# Designing a minibinder against a biotin/lipoyl-containing protein

The binding site on this biotin/lipoyl-containing protein from Actinomycetes mixes nonpolar and charged chemistry. Its strands expose a phenylalanine and two methionines, with acidic and basic side chains and a polar loop close by. A binder has to cover the nonpolar surface while leaving the polar groups either paired or in contact with water.

Target sequence: MKNEVVVPELGEGVTDGFVVVWLKEVGETIDAGEGLVEVMTDKANVEVPAPSSGTLAEILVEADMRVKVGQTLAVIDSSS

The starting design is a helical minibinder of 91 residues: PLEEALEDLREDIEELAERVSEELREELEEAFEAFLASDDRASTFAFRKAAYDAFDELEEKGVDEEEIERMRRRFARNMRAFRRARLEAAR

Here is the predicted structure of the unmutated complex.
């Protein structure tokens, strides 16, 4: 089962962010709630948590690239 | 090293400025000047956002996506190099 990691709400009036650093690597086991990636905004850096447990199957957006609220950043493969 | 990195970044911005609407060009050039004057979060974010808004406009205008991706990667690399060089020069 594949779960998409999406950019969450980043703050009032914030629509854009930029990836600072990935805290996990493809193939790494992930627990729900763990920080996956840090996103910079005009107000603060936001740590995006894993929406589910599983394995980080794919990273879709590299460091330093622009992201928008709701954009898919990565895919987690949660075995069932 | 700082002057070279600045020229690389300026070339990216000049290419974008020539290809986007006048409104985005003005936004981009203003954000670039503010970013050059200060290395704070707000100016850095605003500059990156203006550049990526320009890339979005090129995409909407039908510019080849492979070309846009090369431009995005080059901008990211040049931005990183300039910020590193400015930090080094400040020591």

All structures and outcomes here are computed rather than measured, with each effect judged by comparing predicted interfaces.

At the start, binder helix 3 lies across target F18 and M40, reaching from the target's T41–A44 loop to its R66. Helix 4 sits beside target E62 and D64. Each candidate is made from, and compared with, the best design so far, called the working design. Replacements are always in the binder.

## 1. F45H

Binder F45, on helix 3, rests against target D16, F18, T41 and D42. With F45H, the candidate likely ranks alongside the working design as a binder, and F45 stays.

Histidine keeps these contacts except the one with D16, and binder R80 gains a hydrogen bond to the backbone of target A63. A smaller, more polar ring appears adequate in this setting.

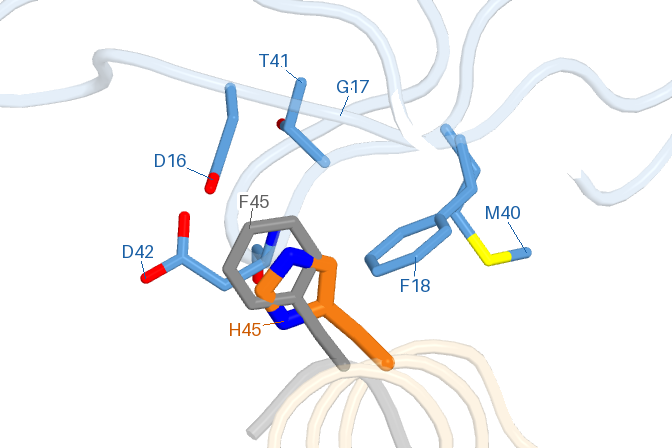
F45H near target D16, F18, T41 and D42, with the old side chain in gray, the new one in orange and target residues in blue. These views use one predicted model apiece and draw its polar contacts as dashes; only those that persist from model to model count as bonds in the text.

## 2. F45L

Leucine replaces the same ring, which touches target D16, F18, T41 and D42. In this binder, F45L is predicted to reduce binding, so it is dropped.

The candidate cannot be placed reliably on the target, leaving no new contacts to interpret. A branched side chain may fit this surface less well than a flat ring.

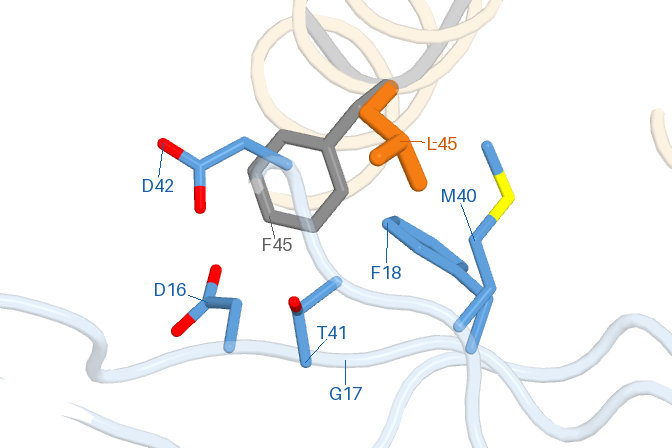
F45L overlaid on the working design's pose, near target D16, F18, T41 and D42.

## 3. R48L

Binder R48, on helix 3, lies against target F18 and forms a salt bridge with target D64. When the binder is altered by R48L, its modelled grip tightens, and the candidate becomes the working design.

Leucine keeps the F18 contact, while target D64 now pairs with binder R83 in place of R48 and R80. Binder R41 loses its packing against target D42 and its hydrogen bond to target N45. Leucine probably suits the aromatic surface because it covers it without pulling a charge out of water.

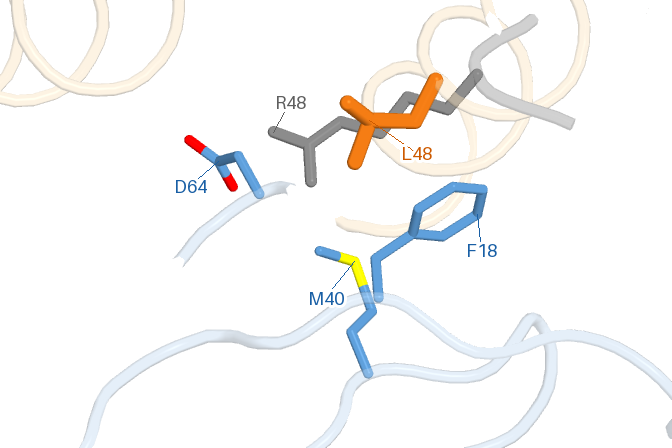
R48L with target F18, M40 and D64.

## 4. F45H

With L48 in place, binder F45 touches target F18, M40, T41 and D42. The F45H variant is expected to be a weaker binder than the working design and is not kept.

Histidine hydrogen-bonds to the backbone of target D42 but loses M40, and the salt bridge from binder K49 to target D16 disappears. The same replacement is neutral in candidate 1, so its cost here may reflect the M40 contact that phenylalanine has since acquired.

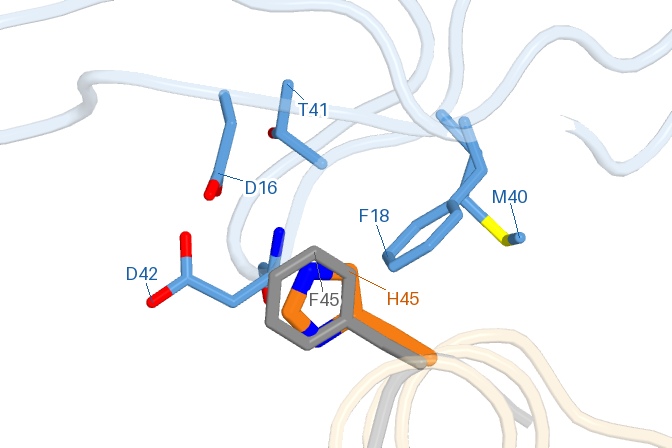
F45H beside target D16, F18, M40, T41 and D42.

## 5. R74Q

Binder R74, on helix 4, has no lasting contact with the target. The prediction flags R74Q as probably neutral for affinity, and R74 stays.

Glutamine finds no steady partner either, which fits a position outside the interface.

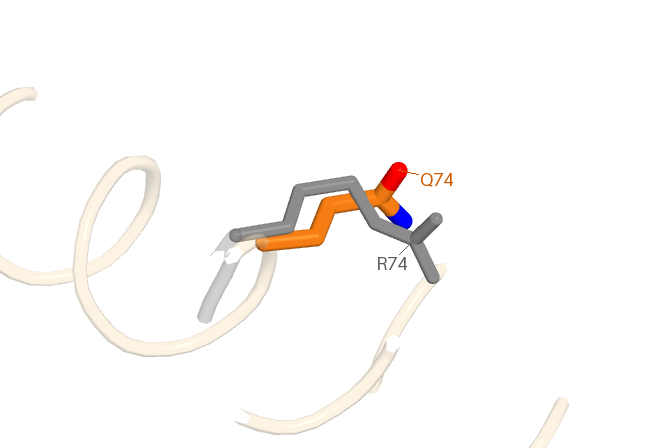
R74Q, with no target residue near enough to be drawn.

## 6. M79S

Binder M79, on helix 4, presses against target D64. The computed effect of M79S on binding is favorable, and the replacement is carried forward.

Serine stays in contact with D64 and adds a hydrogen bond to it, while binder L48 now reaches D64 too. A small hydroxyl-bearing side chain is plausibly a better neighbor for a carboxylate than a long nonpolar one.

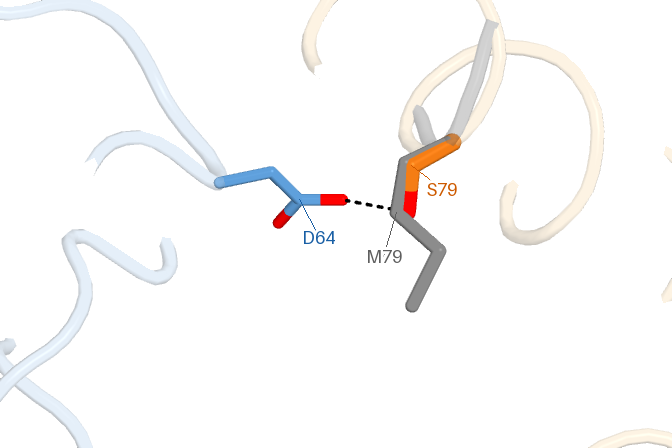
M79S next to target D64.

## 7. R41N/D56F/R73E

On helix 3, binder R41 lies along target M40, K43 and A44 and hydrogen-bonds to the backbone of D42 and K43, while binder D56 pairs with target R66. Binder R73, on helix 4, grazes target M65. With R41N/D56F/R73E, the candidate likely ranks far below the working design as a binder and is discarded.

No dependable bound arrangement emerges. Shortening the loop contact, removing a salt bridge and adding negative charge against an acidic target could each contribute, but this candidate cannot separate them.

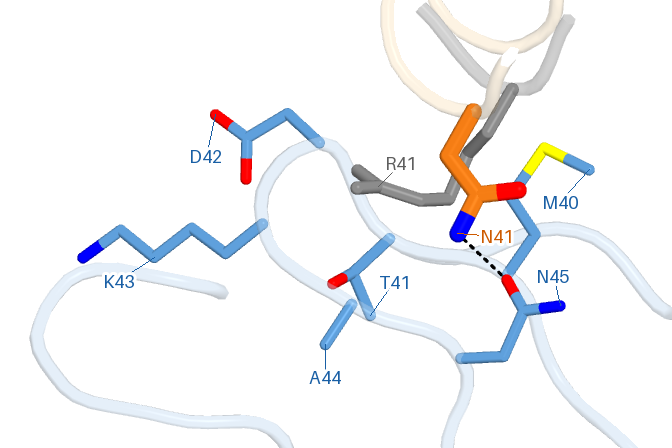
R41N with the target stretch from M40 to N45.

## 8. F45A

Binder F45 now contacts target D16, F18, M40, T41 and D42. In this binder, F45A reduces predicted binding, and the ring is retained.

Alanine reaches only D42. Binder L48 also loses touch with target D64, and binder K49 loses its salt bridge to target D16. A methyl group seems too small to span the surface between the target's F18 and its loop.

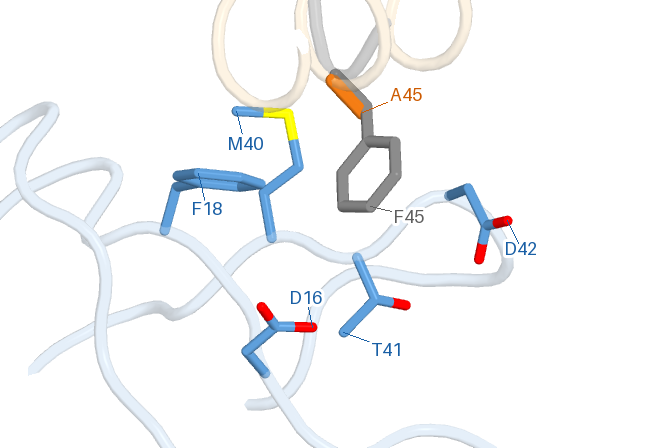
F45A among target D16, F18, M40, T41 and D42.

## 9. R83Y

Binder R83, on helix 4, forms a salt bridge with target D64. Once the binder is altered by R83Y, its predicted grip loosens greatly, so R83 stays.

Tyrosine makes no stable contact with the target. Binder L48 and A76 both lose their packing against target D64, and binder F45 loses target M40. These wider losses suggest that the salt bridge helps seat both helices.

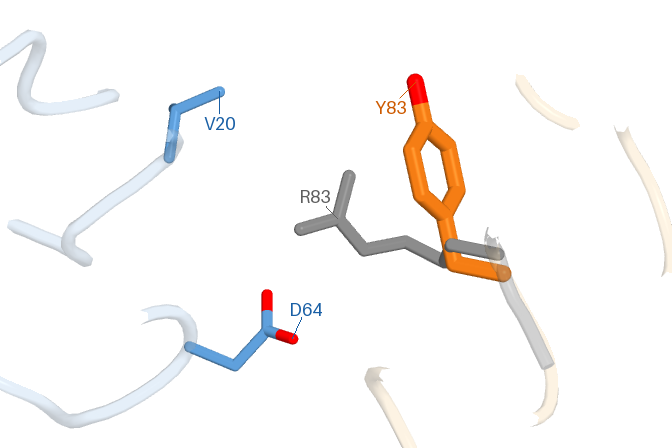
R83Y near target V20 and D64.

## 10. R41F

Binder R41 combines packing against target M40, K43 and A44 with hydrogen bonds to the loop backbone. The R41F variant is modelled as a weaker binder than the working design and is set aside.

Phenylalanine touches target M40, T41, K43, A44 and N45, but the backbone hydrogen bonds are gone, as is the pairing of binder K49 with target D16. Broader packing apparently does not make up for losing a hydrogen-bond donor at this loop.

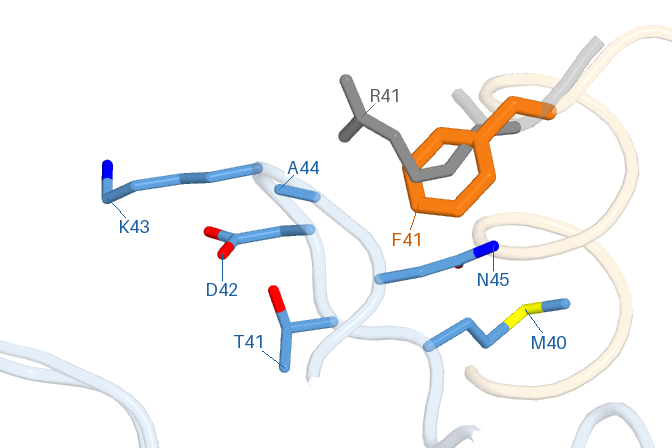
R41F alongside target M40, T41, K43, A44 and N45.

## 11. F45R

Arginine replaces binder F45, which covers target D16, F18, M40, T41 and D42. The prediction flags F45R for a loss of affinity, and the working design is unchanged.

Arginine lies against F18, M40 and D42 but forms no salt bridge with either nearby aspartate. Binder R41 loses target A44, and the salt bridges from binder K49 to target D16 and binder R80 to target E62 disappear. The position seems to reward a ring's shape more than a complementary charge.

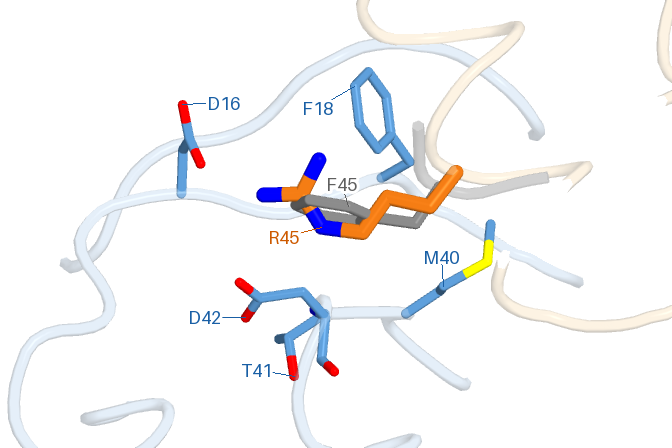
F45R with target D16, F18, M40, T41 and D42.

## 12. A42Q

Binder A42, on helix 3, makes no consistent target contact. The computed effect of A42Q on binding is essentially null, and alanine stays.

Glutamine only brushes target D42, probably too lightly to matter.

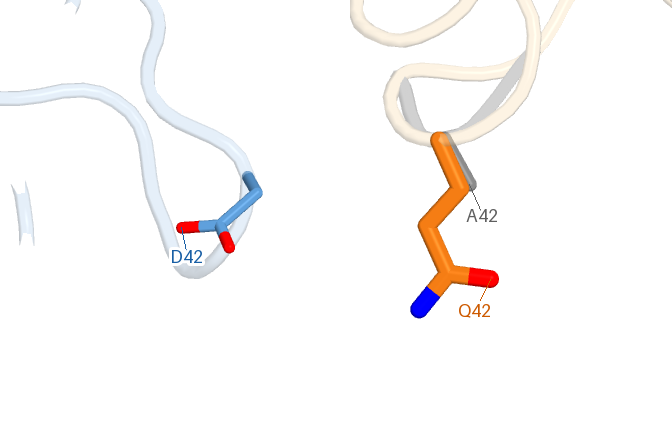
A42Q beside target D42.

## 13. R41N

Asparagine, this time alone, replaces binder R41, which contacts target M40, K43 and A44 and bonds to the backbone of D42 and K43. With R41N, the candidate likely ranks below the working design as a binder and is not kept.

Asparagine merely skims target M40, T41 and N45. It can donate hydrogen bonds but appears too short to make arginine's. The predicted loss is smaller than in candidate 7, suggesting that D56F, R73E or both add to the damage there.

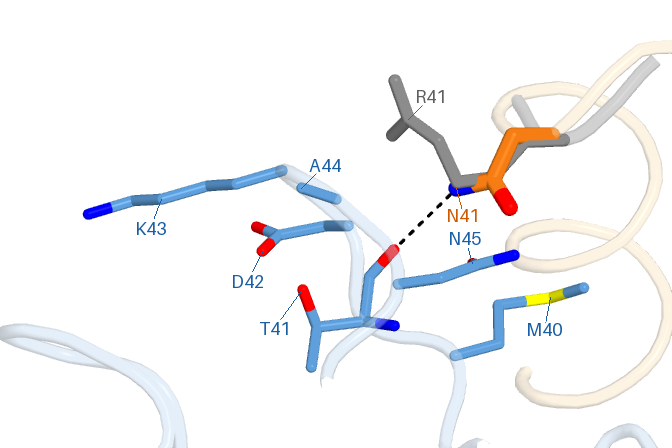
R41N near target M40, T41, D42, K43, A44 and N45.

## 14. F45I/K49R/R80K

Binder F45 covers target D16, F18, M40, T41 and D42, and binder K49, a turn along helix 3, pairs with D16 and touches F18. On helix 4, binder R80 forms a salt bridge with target E62 and both packs against and hydrogen-bonds to target A63 and D64. In this binder, F45I/K49R/R80K is expected to reduce binding, and none of the replacements is kept.

Isoleucine retains F18, M40 and T41, while R49 keeps F18 and pairs with both D16 and D42. K80 holds only the A63 packing and its backbone bond to D64, and binder R41 loses target A44. Losing the ring at position 45 is a plausible cause, though it is not isolated here.

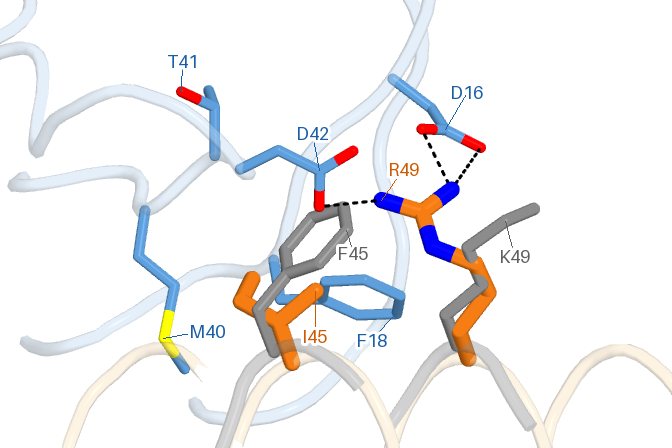
F45I and K49R with target D16, F18, M40, T41 and D42.

## 15. L48K

Binder L48 sits against target F18 and D64. Altering the binder by L48K loosens its modelled grip, so leucine stays.

Lysine touches F18 and forms a salt bridge with D64, much as the original arginine does. Binder K49 loses target F18 and binder Y52 loses target M65, although binder R72 is no longer close to the like-charged target R66. Both basic residues fare worse than leucine, suggesting that a salt bridge here does not repay the cost of partly burying a charge.

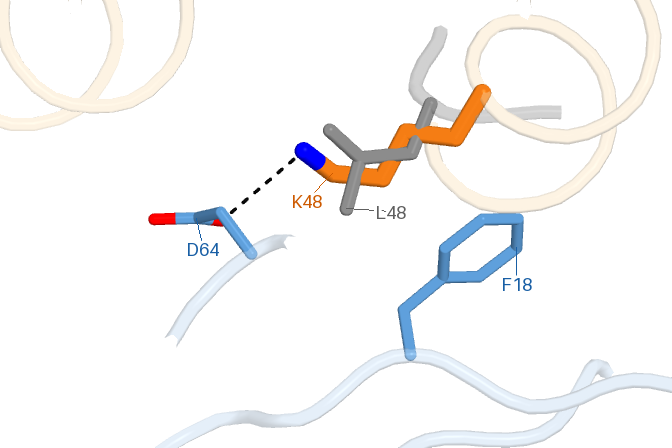
L48K with target F18 and D64.

## 16. R80A

Binder R80 pairs with target E62, hydrogen-bonds to the backbone of target A63, lies against A63 and D64, and bonds to D64 through its own backbone. The R80A variant is predicted to be a stronger binder than the working design and takes its place.

Alanine keeps the packing and the backbone bond to D64, giving up the side chain's polar contacts. No new contact explains the gain. Perhaps holding a long, flexible arginine in place costs more than those contacts return.

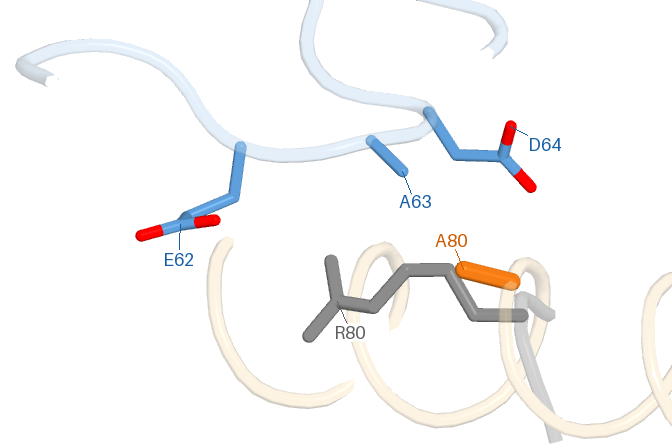
R80A beside target E62, A63 and D64.

## 17. R41K/F45Y/R83L

Binder R41 contacts target M40, K43 and A44 and bonds to the K43 backbone, while binder F45 covers target D16, F18, M40, T41 and D42. Binder R83 pairs with target D64 and now also hydrogen-bonds to the backbone of target V20. The prediction flags R41K/F45Y/R83L for a large loss of affinity, and the candidate is discarded.

Its position on the target is too uncertain to assign contacts. Removing the D64 salt bridge is a reasonable suspect given candidate 9, but the other replacements may share the blame.

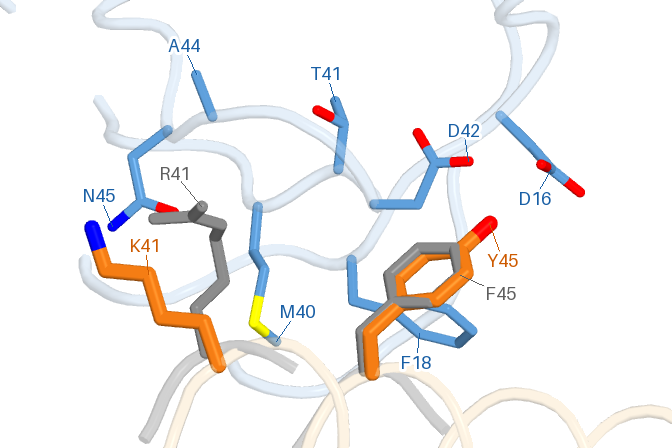
F45Y and R41K near target F18, M40, T41, D42 and A44.

## 18. F35H/F45H/R91Q

Binder F35, on helix 2, and R91, at the chain's end, have no steady target contacts, whereas binder F45 touches target D16, F18, M40, T41 and D42. The computed effect of F35H/F45H/R91Q on binding is favorable, and all three replacements are carried forward.

H45 keeps F18, M40, T41 and D42 and hydrogen-bonds to the D42 backbone, while binder K49 loses its salt bridge to target D16. H35 and Q91 remain off the interface. Unlike in candidate 4, histidine makes its hydrogen bond without giving up M40, which may help. Still, F45H alone is neutral or unfavorable in earlier backgrounds, and no single replacement can be credited.

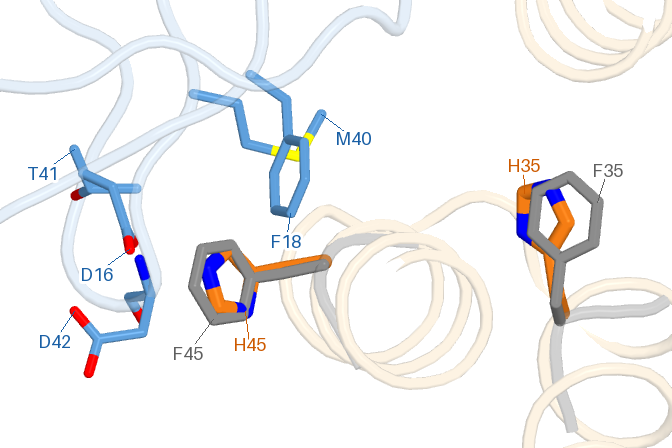
F45H and F35H, with target D16, F18, M40, T41 and D42.

## The final design

Candidate 18 is the best design overall and carries F35H/F45H/R48L/M79S/R80A/R91Q. It ranks far above the starting design in predicted binding, and its interface is modelled with confidence.

Final sequence: PLEEALEDLREDIEELAERVSEELREELEEAFEAHLASDDRASTHAFLKAAYDAFDELEEKGVDEEEIERMRRRFARNSAAFRRARLEAAQ

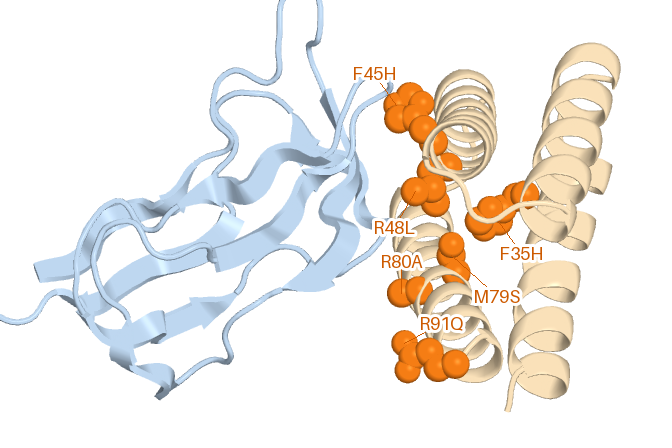
The whole final complex, with the target in pale blue, the binder in pale orange and side chains that differ from the start as orange spheres.

## What this target wants from a binder

At the target's M40 and adjoining loop, the predictions favor arginine at binder position 41, long enough to pack and to donate hydrogen bonds to the backbone. Position 45 does best with a flat ring, either phenylalanine or, depending on the rest of the sequence, histidine. Over target F18, position 48 favors nonpolar leucine.

Around target D64, the favored arrangement is a salt bridge from binder R83, a small hydrogen-bonding serine at 79 and compact alanine at 80. Binder T44, Y52, D56, R73 and A76 complete the modelled interface with target F18, M40 and D64–R66, though none is tested alone.

The predictions argue against phenylalanine or asparagine at binder position 41, small, aliphatic or arginine side chains at 45, a positive charge at 48, and removing R83. They also give no reason to preserve every salt bridge, since those from binder positions 48, 49 and 80 are each lost in a candidate with better predicted binding.